Interviewer: The target is Colicin-D from Serratia rubidaea: MSNERNGGDQPGNELGWYAYPGDSQNAERELGKRLDKKFKHAAEFGIADTQKNHAALIKFRDAVTAHLTDRDTIKWGTYLPIKDSTVFFNTKTKNVVVLSGDNHFVSGWRLQEGTQQYKKCIEQGILG

The starting nanobody, numbered sequentially rather than by an antibody scheme, is: EVQLVESGGGLVQAGGSLRLSCVASGITISGLLLAWYRQPPGNERDWVATILDENTKYADSVKGRFTVSRDNAKNTLYLQMNSLEPEDTATYYCWDRDRDIWGQGTLVTVSS

Structure prediction before any mutation:
Amino acid sequence: MSNERNGGDQPGNELGWYAYPGDSQNAERELGKRLDKKFKHAAEFGIADTQKNHAALIKFRDAVTAHLTDRDTIKWGTYLPIKDSTVFFNTKTKNVVVLSGDNHFVSGWRLQEGTQQYKKCIEQGILG
Amino acid sequence: EVQLVESGGGLVQAGGSLRLSCVASGITISGLLLAWYRQPPGNERDWVATILDENTKYADSVKGRFTVSRDNAKNTLYLQMNSLEPEDTATYYCWDRDRDIWGQGTLVTVSS
Repeated sequence: MSNERNGGDQPGNELGWYAYPGDSQNAERELGKRLDKKFKHAAEFGIADTQKNHAALIKFRDAVTAHLTDRDTIKWGTYLPIKDSTVFFNTKTKNVVVLSGDNHFVSGWRLQEGTQQYKKCIEQGILG
Repeated sequence: EVQLVESGGGLVQAGGSLRLSCVASGITISGLLLAWYRQPPGNERDWVATILDENTKYADSVKGRFTVSRDNAKNTLYLQMNSLEPEDTATYYCWDRDRDIWGQGTLVTVSS
């Protein structure tokens, strides 16, 4: 089965991190795998569910989407482990979401004020 | 050859203002993460401000008094410093994150 993806932004998500409509089954599967792998961070985005299931992953996806479209979220820096990645930092929650160069979800978590990770991100735009 | 050249430093009385410039050559600053640092006499280099596109961040000690900006047409980074205090006395450096390149610095002395 092909893993091809179509280009373009989704309505209401100007950051374009969603899977494209023309390949929705494959793209939704790949997004689900990435969210599943990173579900340990879901609580930091307000997800109370402790079990990883489809419903919980949908809540996590929606929370990540809300972060990316929040007016207090800015593009700020690069996540070093992923070439050409973009860090989307929310100035109120201190959460970050990382997208790859082709705008796919990589990870997200809450930055802790007072840590070196937070300091480097703020001062130099560097995570990782 | 990529170069960053700071200017605009000098002697100013407390409460005064200065605008520093950092002119880049050999690169286009549009889209780059650029920063100002300062080194007070006998001390380590401290972070002052960072700019990426239209977004800026400031050290707590300068927030509200200093403004970082850029003019892409002039390939120049600026630091507007207002309400200067003697503790702002330092050599100010601009920095390009991606190439880890620093300017030569420009000295700011704030007298009481």

Designer: All structures and outcomes here are computed rather than measured, with each effect judged at a predicted interface.

Interviewer: Does the R97Q mutant bind the target more tightly than our first reference, the starting nanobody?

Designer: No, it is predicted to bind far less tightly. The binder's R97, in CDR3, hydrogen-bonds to the backbone of target Q124 and G125 and rests against I126. Glutamine is shorter and uncharged, so it may miss those backbone groups, and no reliable binding pose emerges.

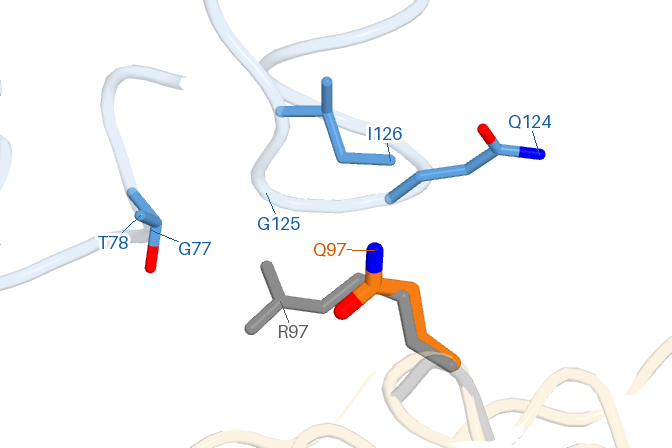
R97Q is overlaid on the reference pose, with the old side chain gray, the new one orange, and target residues, including Q124, G125 and I126, blue. In every panel, a dashed line is a polar contact in that particular model; a bond that most other predictions lack is treated as absent in the text.

Interviewer: Would W95Y be preferred over the reference for engaging the target?

Designer: No, the reference is expected to bind far better. The binder's W95, also in CDR3, lies against target Q124. Tyrosine is still aromatic, but its smaller ring may cover that glutamine less well. The mutant's placement is too uncertain to tell.

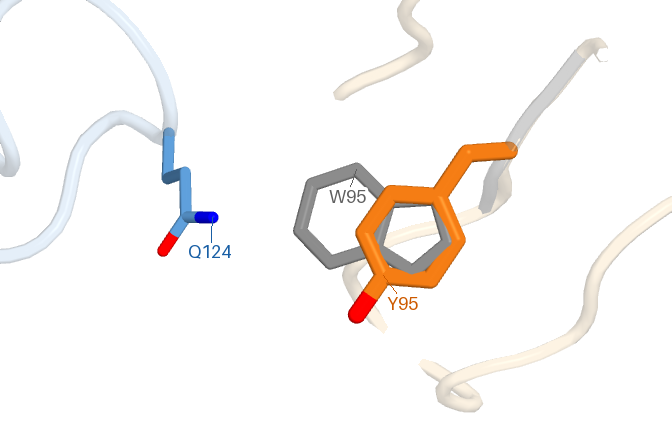
W95Y is overlaid on the reference pose beside target Q124.

Interviewer: Following R97K, how does the binder compare with the reference?

Designer: Its predicted binding is much worse, with no dependable pose. Lysine keeps the positive charge, so charge alone seems insufficient. Arginine's flat guanidinium group donates hydrogen bonds from several nitrogens, which probably suits bridging the backbone of target Q124 and G125.

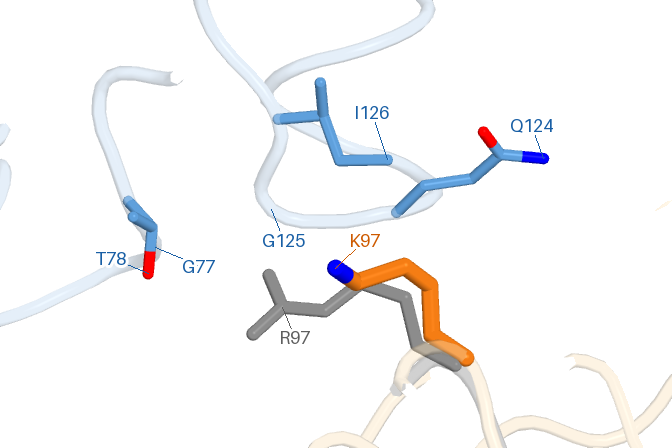
R97K is overlaid on the reference pose near target Q124, G125 and I126.

Interviewer: Does T50W make the binder less effective?

Designer: Yes, far less effective in the prediction. The binder's T50, in CDR2, sits against target W76 and hydrogen-bonds to the backbone of E123. Tryptophan removes the hydroxyl and adds a large ring that may not fit, and the complex becomes uncertain.

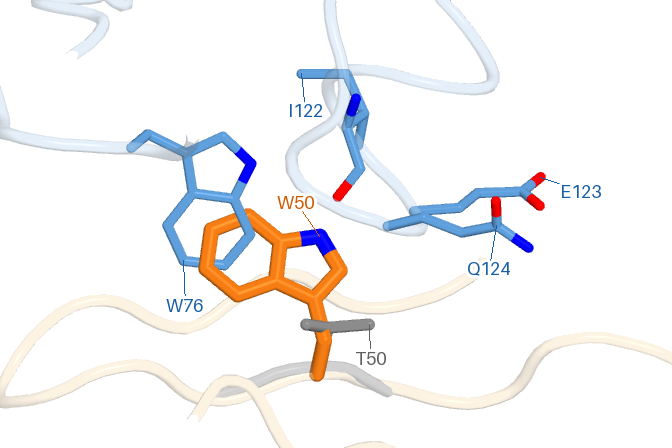
T50W is placed on the reference pose among target W76, I122, E123 and Q124.

Interviewer: Does combining T50F and R97E give tighter binding than the reference?

Designer: No, modelled binding is far weaker, with no clear pose. Both original side chains hydrogen-bond to the target backbone between E123 and G125. Neither phenylalanine nor charged glutamate can donate such a bond, though the pair doesn't reveal each substitution's share of the loss.

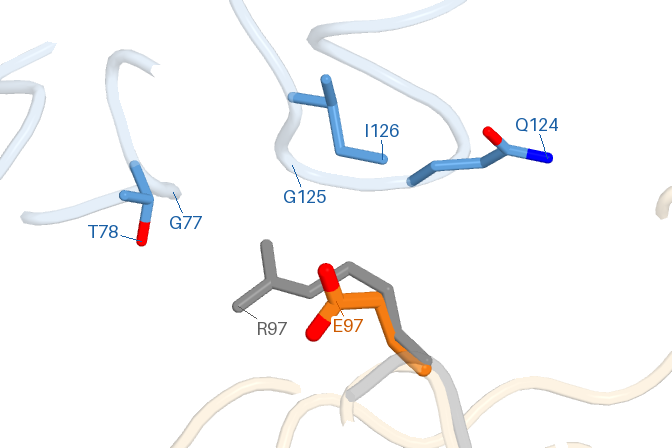
R97E is placed on the reference pose near target Q124, G125 and I126.

Interviewer: Would T50I be preferred over the reference?

Designer: No, the predictions strongly favor the reference and leave the mutant's position unresolved. Isoleucine branches like threonine but has an ethyl group in place of the hydroxyl. Losing the bond to target E123 is a plausible cause, as is the extra bulk.

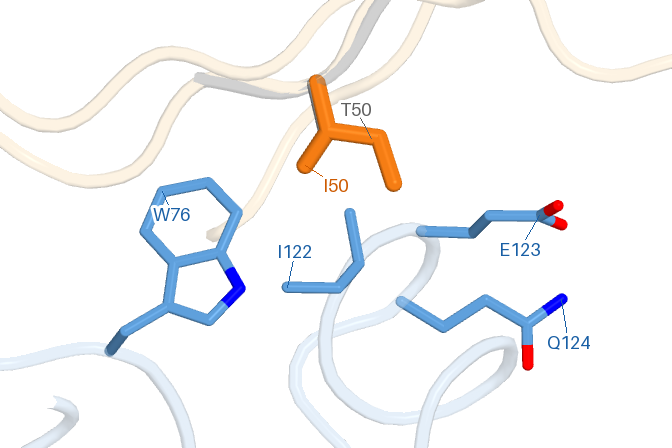
T50I is overlaid on the reference pose beside target W76 and E123.

Interviewer: After N55Q, how does binding compare with the reference?

Designer: It is computed to be much worse. The binder's N55, in CDR2, nestles against target I74 and W76. Glutamine carries the same amide one carbon farther out, yet gives no trustworthy pose, suggesting that length matters here.

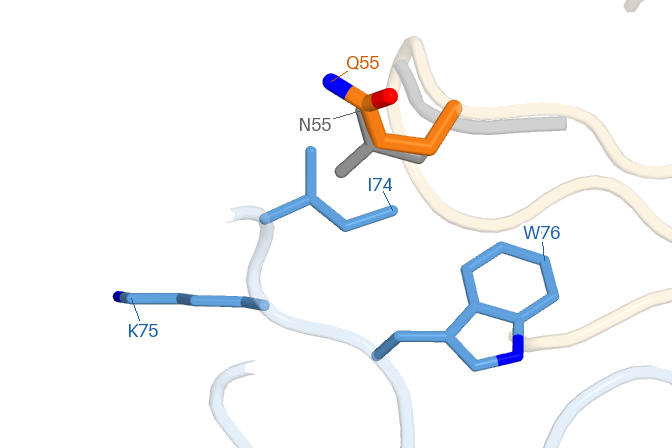
N55Q is shown with target I74, K75 and W76.

Interviewer: Does I51H render the binder less effective?

Designer: No, it is predicted to be about equally effective, and the reference stays. The binder's I51, in CDR2, only grazes target W76, and histidine makes no consistent contact. Two framework hydrogen bonds disappear, from binder Y37 to target Q124 and from binder W47 to the target's E123 backbone, so these may be dispensable.

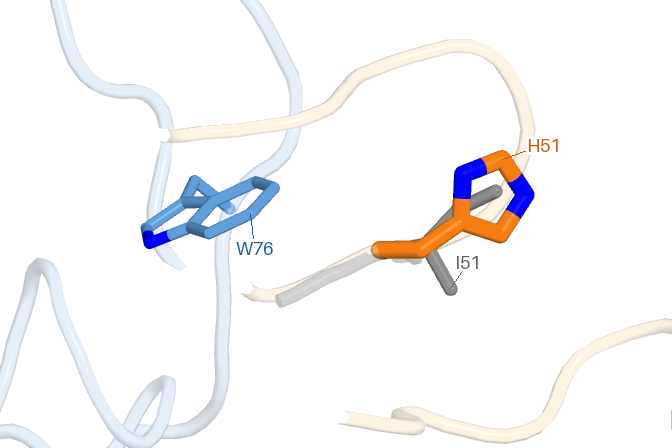
I51H is shown with target W76.

Interviewer: Does the L52I mutant bind more tightly than the reference?

Designer: Yes, it is predicted to, and it becomes the reference. Both side chains at this CDR2 position lean on target W76, while binder W47 gains a contact with target I122. Isoleucine branches closer to the backbone and may adjust how the binder sits on these hydrophobic residues.

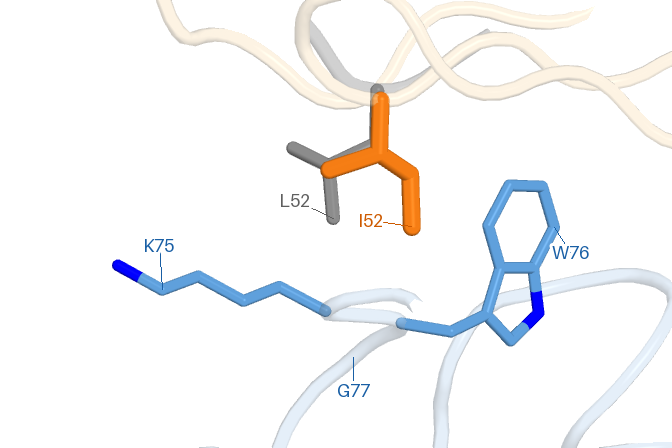
L52I is shown with target K75, W76 and G77.

Interviewer: With I52 carried forward, would adding I51T and N55L be preferred?

Designer: No, the reference is expected to bind far better. There, binder I51 only brushes target W76, whereas binder N55 contacts target I74 and W76 and hydrogen-bonds to the K75 backbone. Leucine's side chain cannot make that bond, but with two substitutions and no reliable pose, the cause remains open.

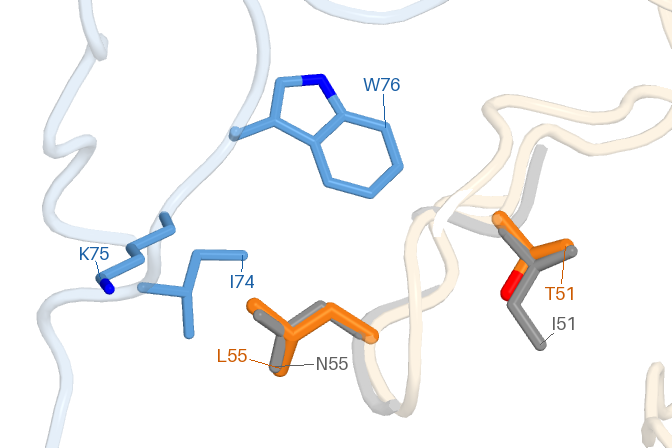
N55L and I51T are overlaid on the reference pose near target I74, K75 and W76.

Interviewer: Following R97G, how does the binder compare with the reference?

Designer: It binds far worse in the prediction and cannot be placed with confidence. Glycine removes the whole side chain that reaches target Q124, G125 and I126, and it may also make CDR3 more flexible.

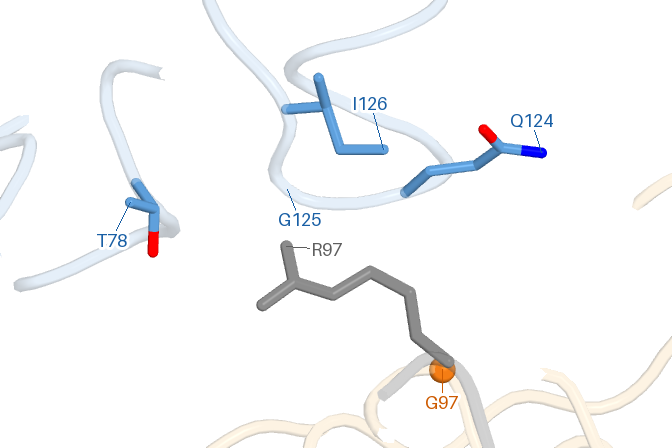
R97G is placed on the reference pose beside target Q124, G125 and I126.

Interviewer: Does T50I make the binder less effective now that I52 is present?

Designer: Yes, predicted binding again drops sharply, with no settled pose. The nearby substitution doesn't rescue it, which fits a need for threonine's small, polar side chain beside target W76 and the E123 backbone.

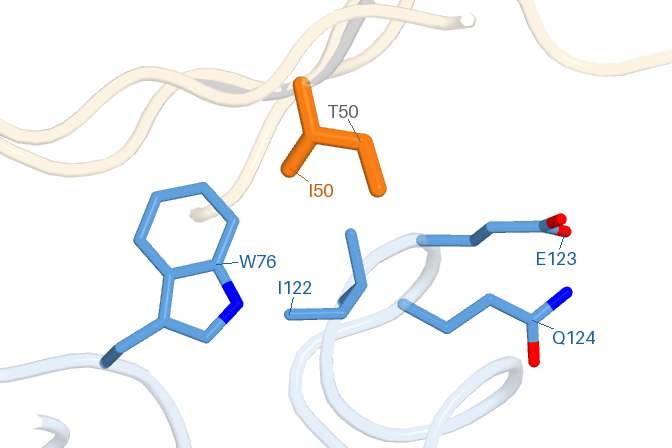
T50I is placed on the reference pose among target W76, I122, E123 and Q124.

Interviewer: Does R97Q, on this same background, bind more tightly than the reference?

Designer: No, far less tightly by prediction, and its pose is again uncertain. Glutamine can donate hydrogen bonds, but apparently that ability doesn't replace arginine's hold on target Q124 and G125.

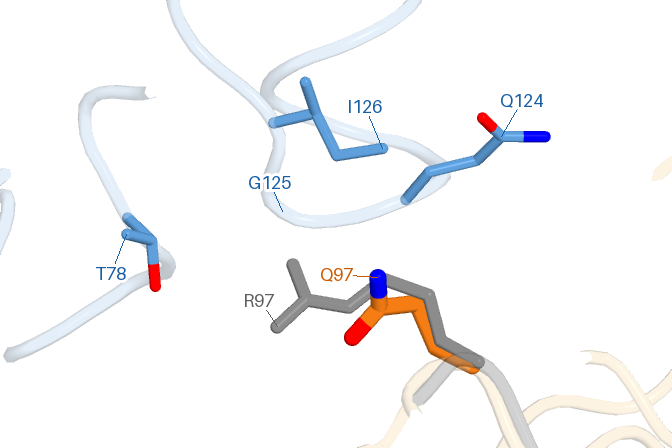
R97Q is overlaid on the reference pose near target T78, Q124, G125 and I126.

Interviewer: Would R97M be preferred for engaging the target?

Designer: No, the reference has much better modelled binding. Methionine's long, nonpolar chain could in principle lie against target I126, but it cannot donate to the Q124 and G125 backbone. No convincing pose appears, so packing alone seems inadequate.

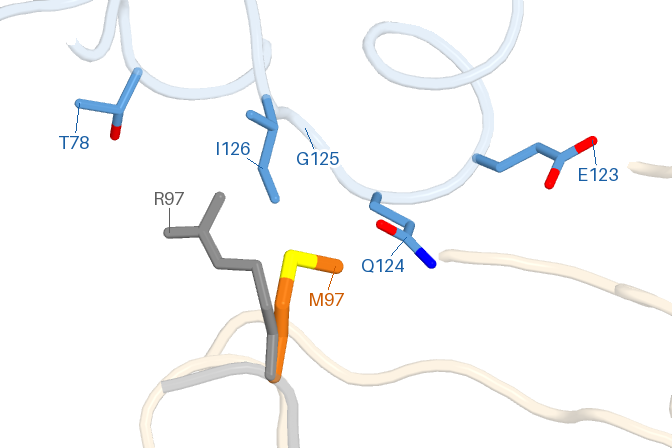
R97M is placed on the reference pose near target E123, Q124, G125 and I126.

Interviewer: How does binding compare with the reference after R97S?

Designer: It is expected to be far worse, and the complex is poorly defined. Serine offers a hydroxyl, but it is probably too short to reach the target backbone at Q124 and G125 or to cover I126.

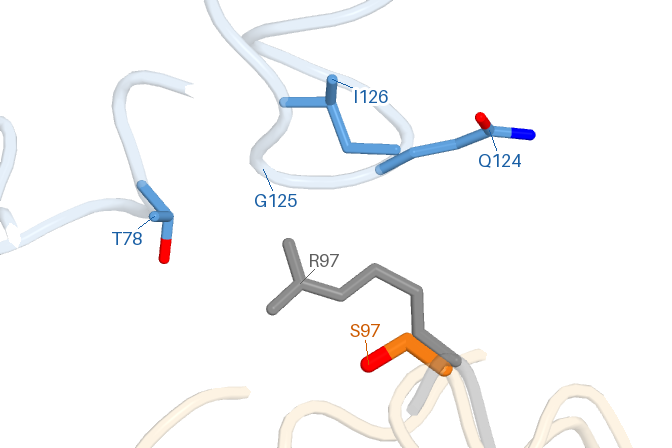
R97S is overlaid on the reference pose beside target Q124, G125 and I126.

Interviewer: Do N55R and T56F together render the binder less effective?

Designer: Yes, much less effective as computed, with no dependable pose. Arginine replaces the compact asparagine that fits against target I74, K75 and W76. Phenylalanine replaces a CDR2 threonine that only skims target W76. Either larger side chain could disturb the loop, and their effects cannot be separated.

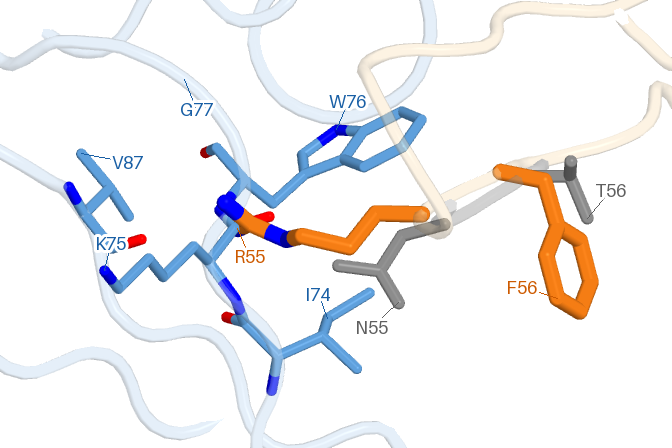
N55R and T56F are overlaid on the reference pose near target I74, K75, W76 and V87.

Interviewer: Does the K57N mutant bind more tightly than the reference?

Designer: Yes, predicted binding is tighter, so N57 joins I52 in the reference. The binder's K57, in CDR2, contacts target W76, F89 and I122, and asparagine keeps W76 and I122. Binder T50 gains packing against target E123, while the hydrogen bonds from binder Y37 and W47 vanish. Those contacts don't clearly explain the gain, though removing a charge from a hydrophobic patch may help.

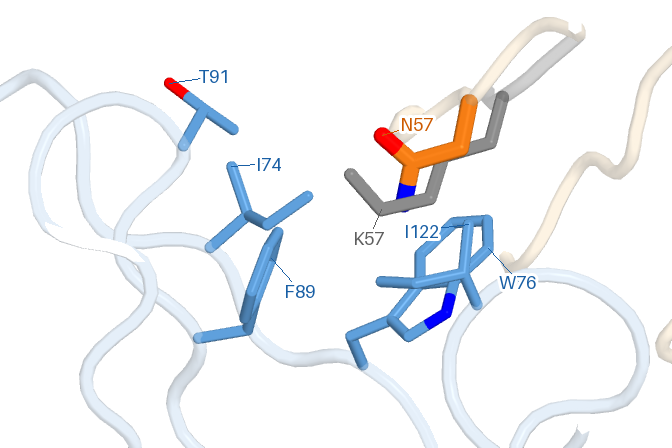
K57N is shown with target I74, W76, F89 and I122.

Interviewer: Would T56A with N57L be preferred over that reference?

Designer: Yes, the mutant is predicted to bind better, and both substitutions carry forward. Binder L57 keeps the contacts with target W76 and I122 and adds I74 and F89. Binder A56 just brushes target W76, where threonine also brushes I74. Leucine's fuller coverage of the hydrophobic patch is a plausible explanation, but neither substitution appears alone, so the credit belongs to the pair.

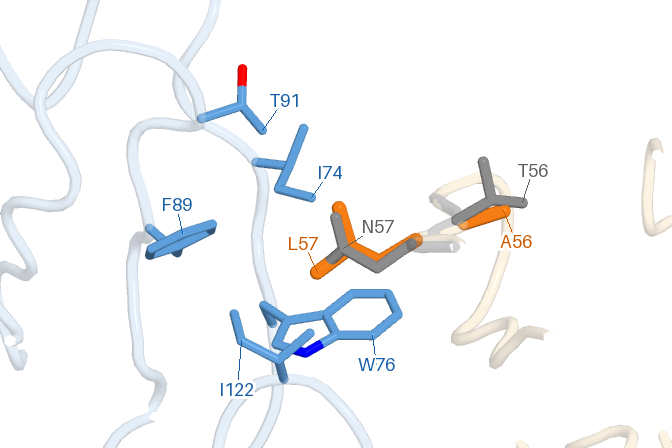
N57L and T56A are shown with target I74, W76, F89 and I122.

Interviewer: Following T50F, how does the binder compare with the reference?

Designer: Its computed binding is far worse, with no reliable placement. Binder T50 now fits against both target W76 and E123 while bonding to the E123 backbone. Phenylalanine, like tryptophan and isoleucine, is larger and lacks the hydroxyl, so crowding, the lost bond or both could be responsible.

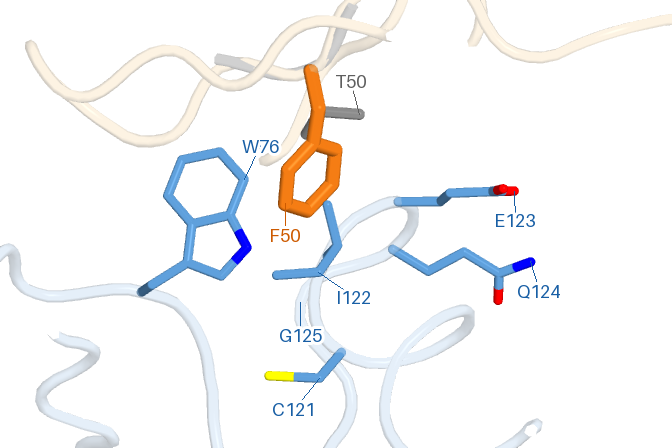
T50F is overlaid on the reference pose among target W76, I122, E123 and Q124.

Interviewer: Which design comes out best overall?

Designer: The one carrying L52I, T56A and K57L, which has a confidently modelled interface and is predicted to bind far better than the start: EVQLVESGGGLVQAGGSLRLSCVASGITISGLLLAWYRQPPGNERDWVATIIDENALYADSVKGRFTVSRDNAKNTLYLQMNSLEPEDTATYYCWDRDRDIWGQGTLVTVSS

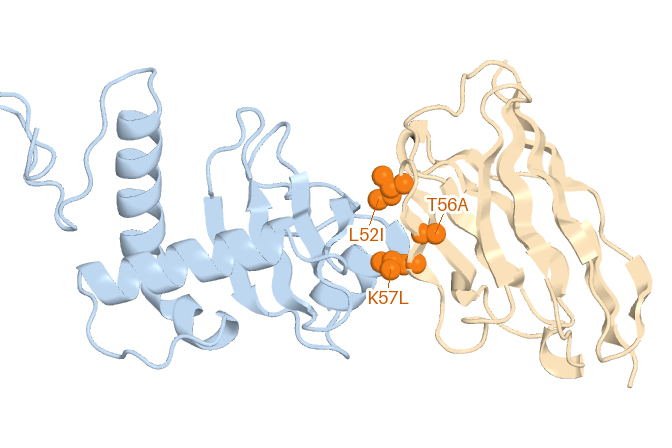
The final complex shows the target in pale blue and the binder in pale orange, with the side chains changed by L52I, T56A and K57L as orange spheres.

Interviewer: What does this target want from a binder?

Designer: The predictions favor nonpolar cover for target I74, W76, F89 and I122, together with hydrogen bonds to the nearby backbone. On the binder, that cover comes from isoleucine at 52, leucine at 57 paired with alanine at 56, and framework W47, while L33 and the broad ring of W95 meet target Q124. For the backbone bonds, they favor a small threonine at 50 facing target E123, a short asparagine at 55 facing target K75, and arginine at 97 reaching target Q124 and G125.

They argue against replacing binder R97, even with lysine, putting larger hydrophobic residues at 50, lengthening N55 or trading W95 for tyrosine. Lysine at 57 is also less favored than a neutral side chain. The framework hydrogen bonds from Y37 and W47 appear less important, since predicted binding can improve without them.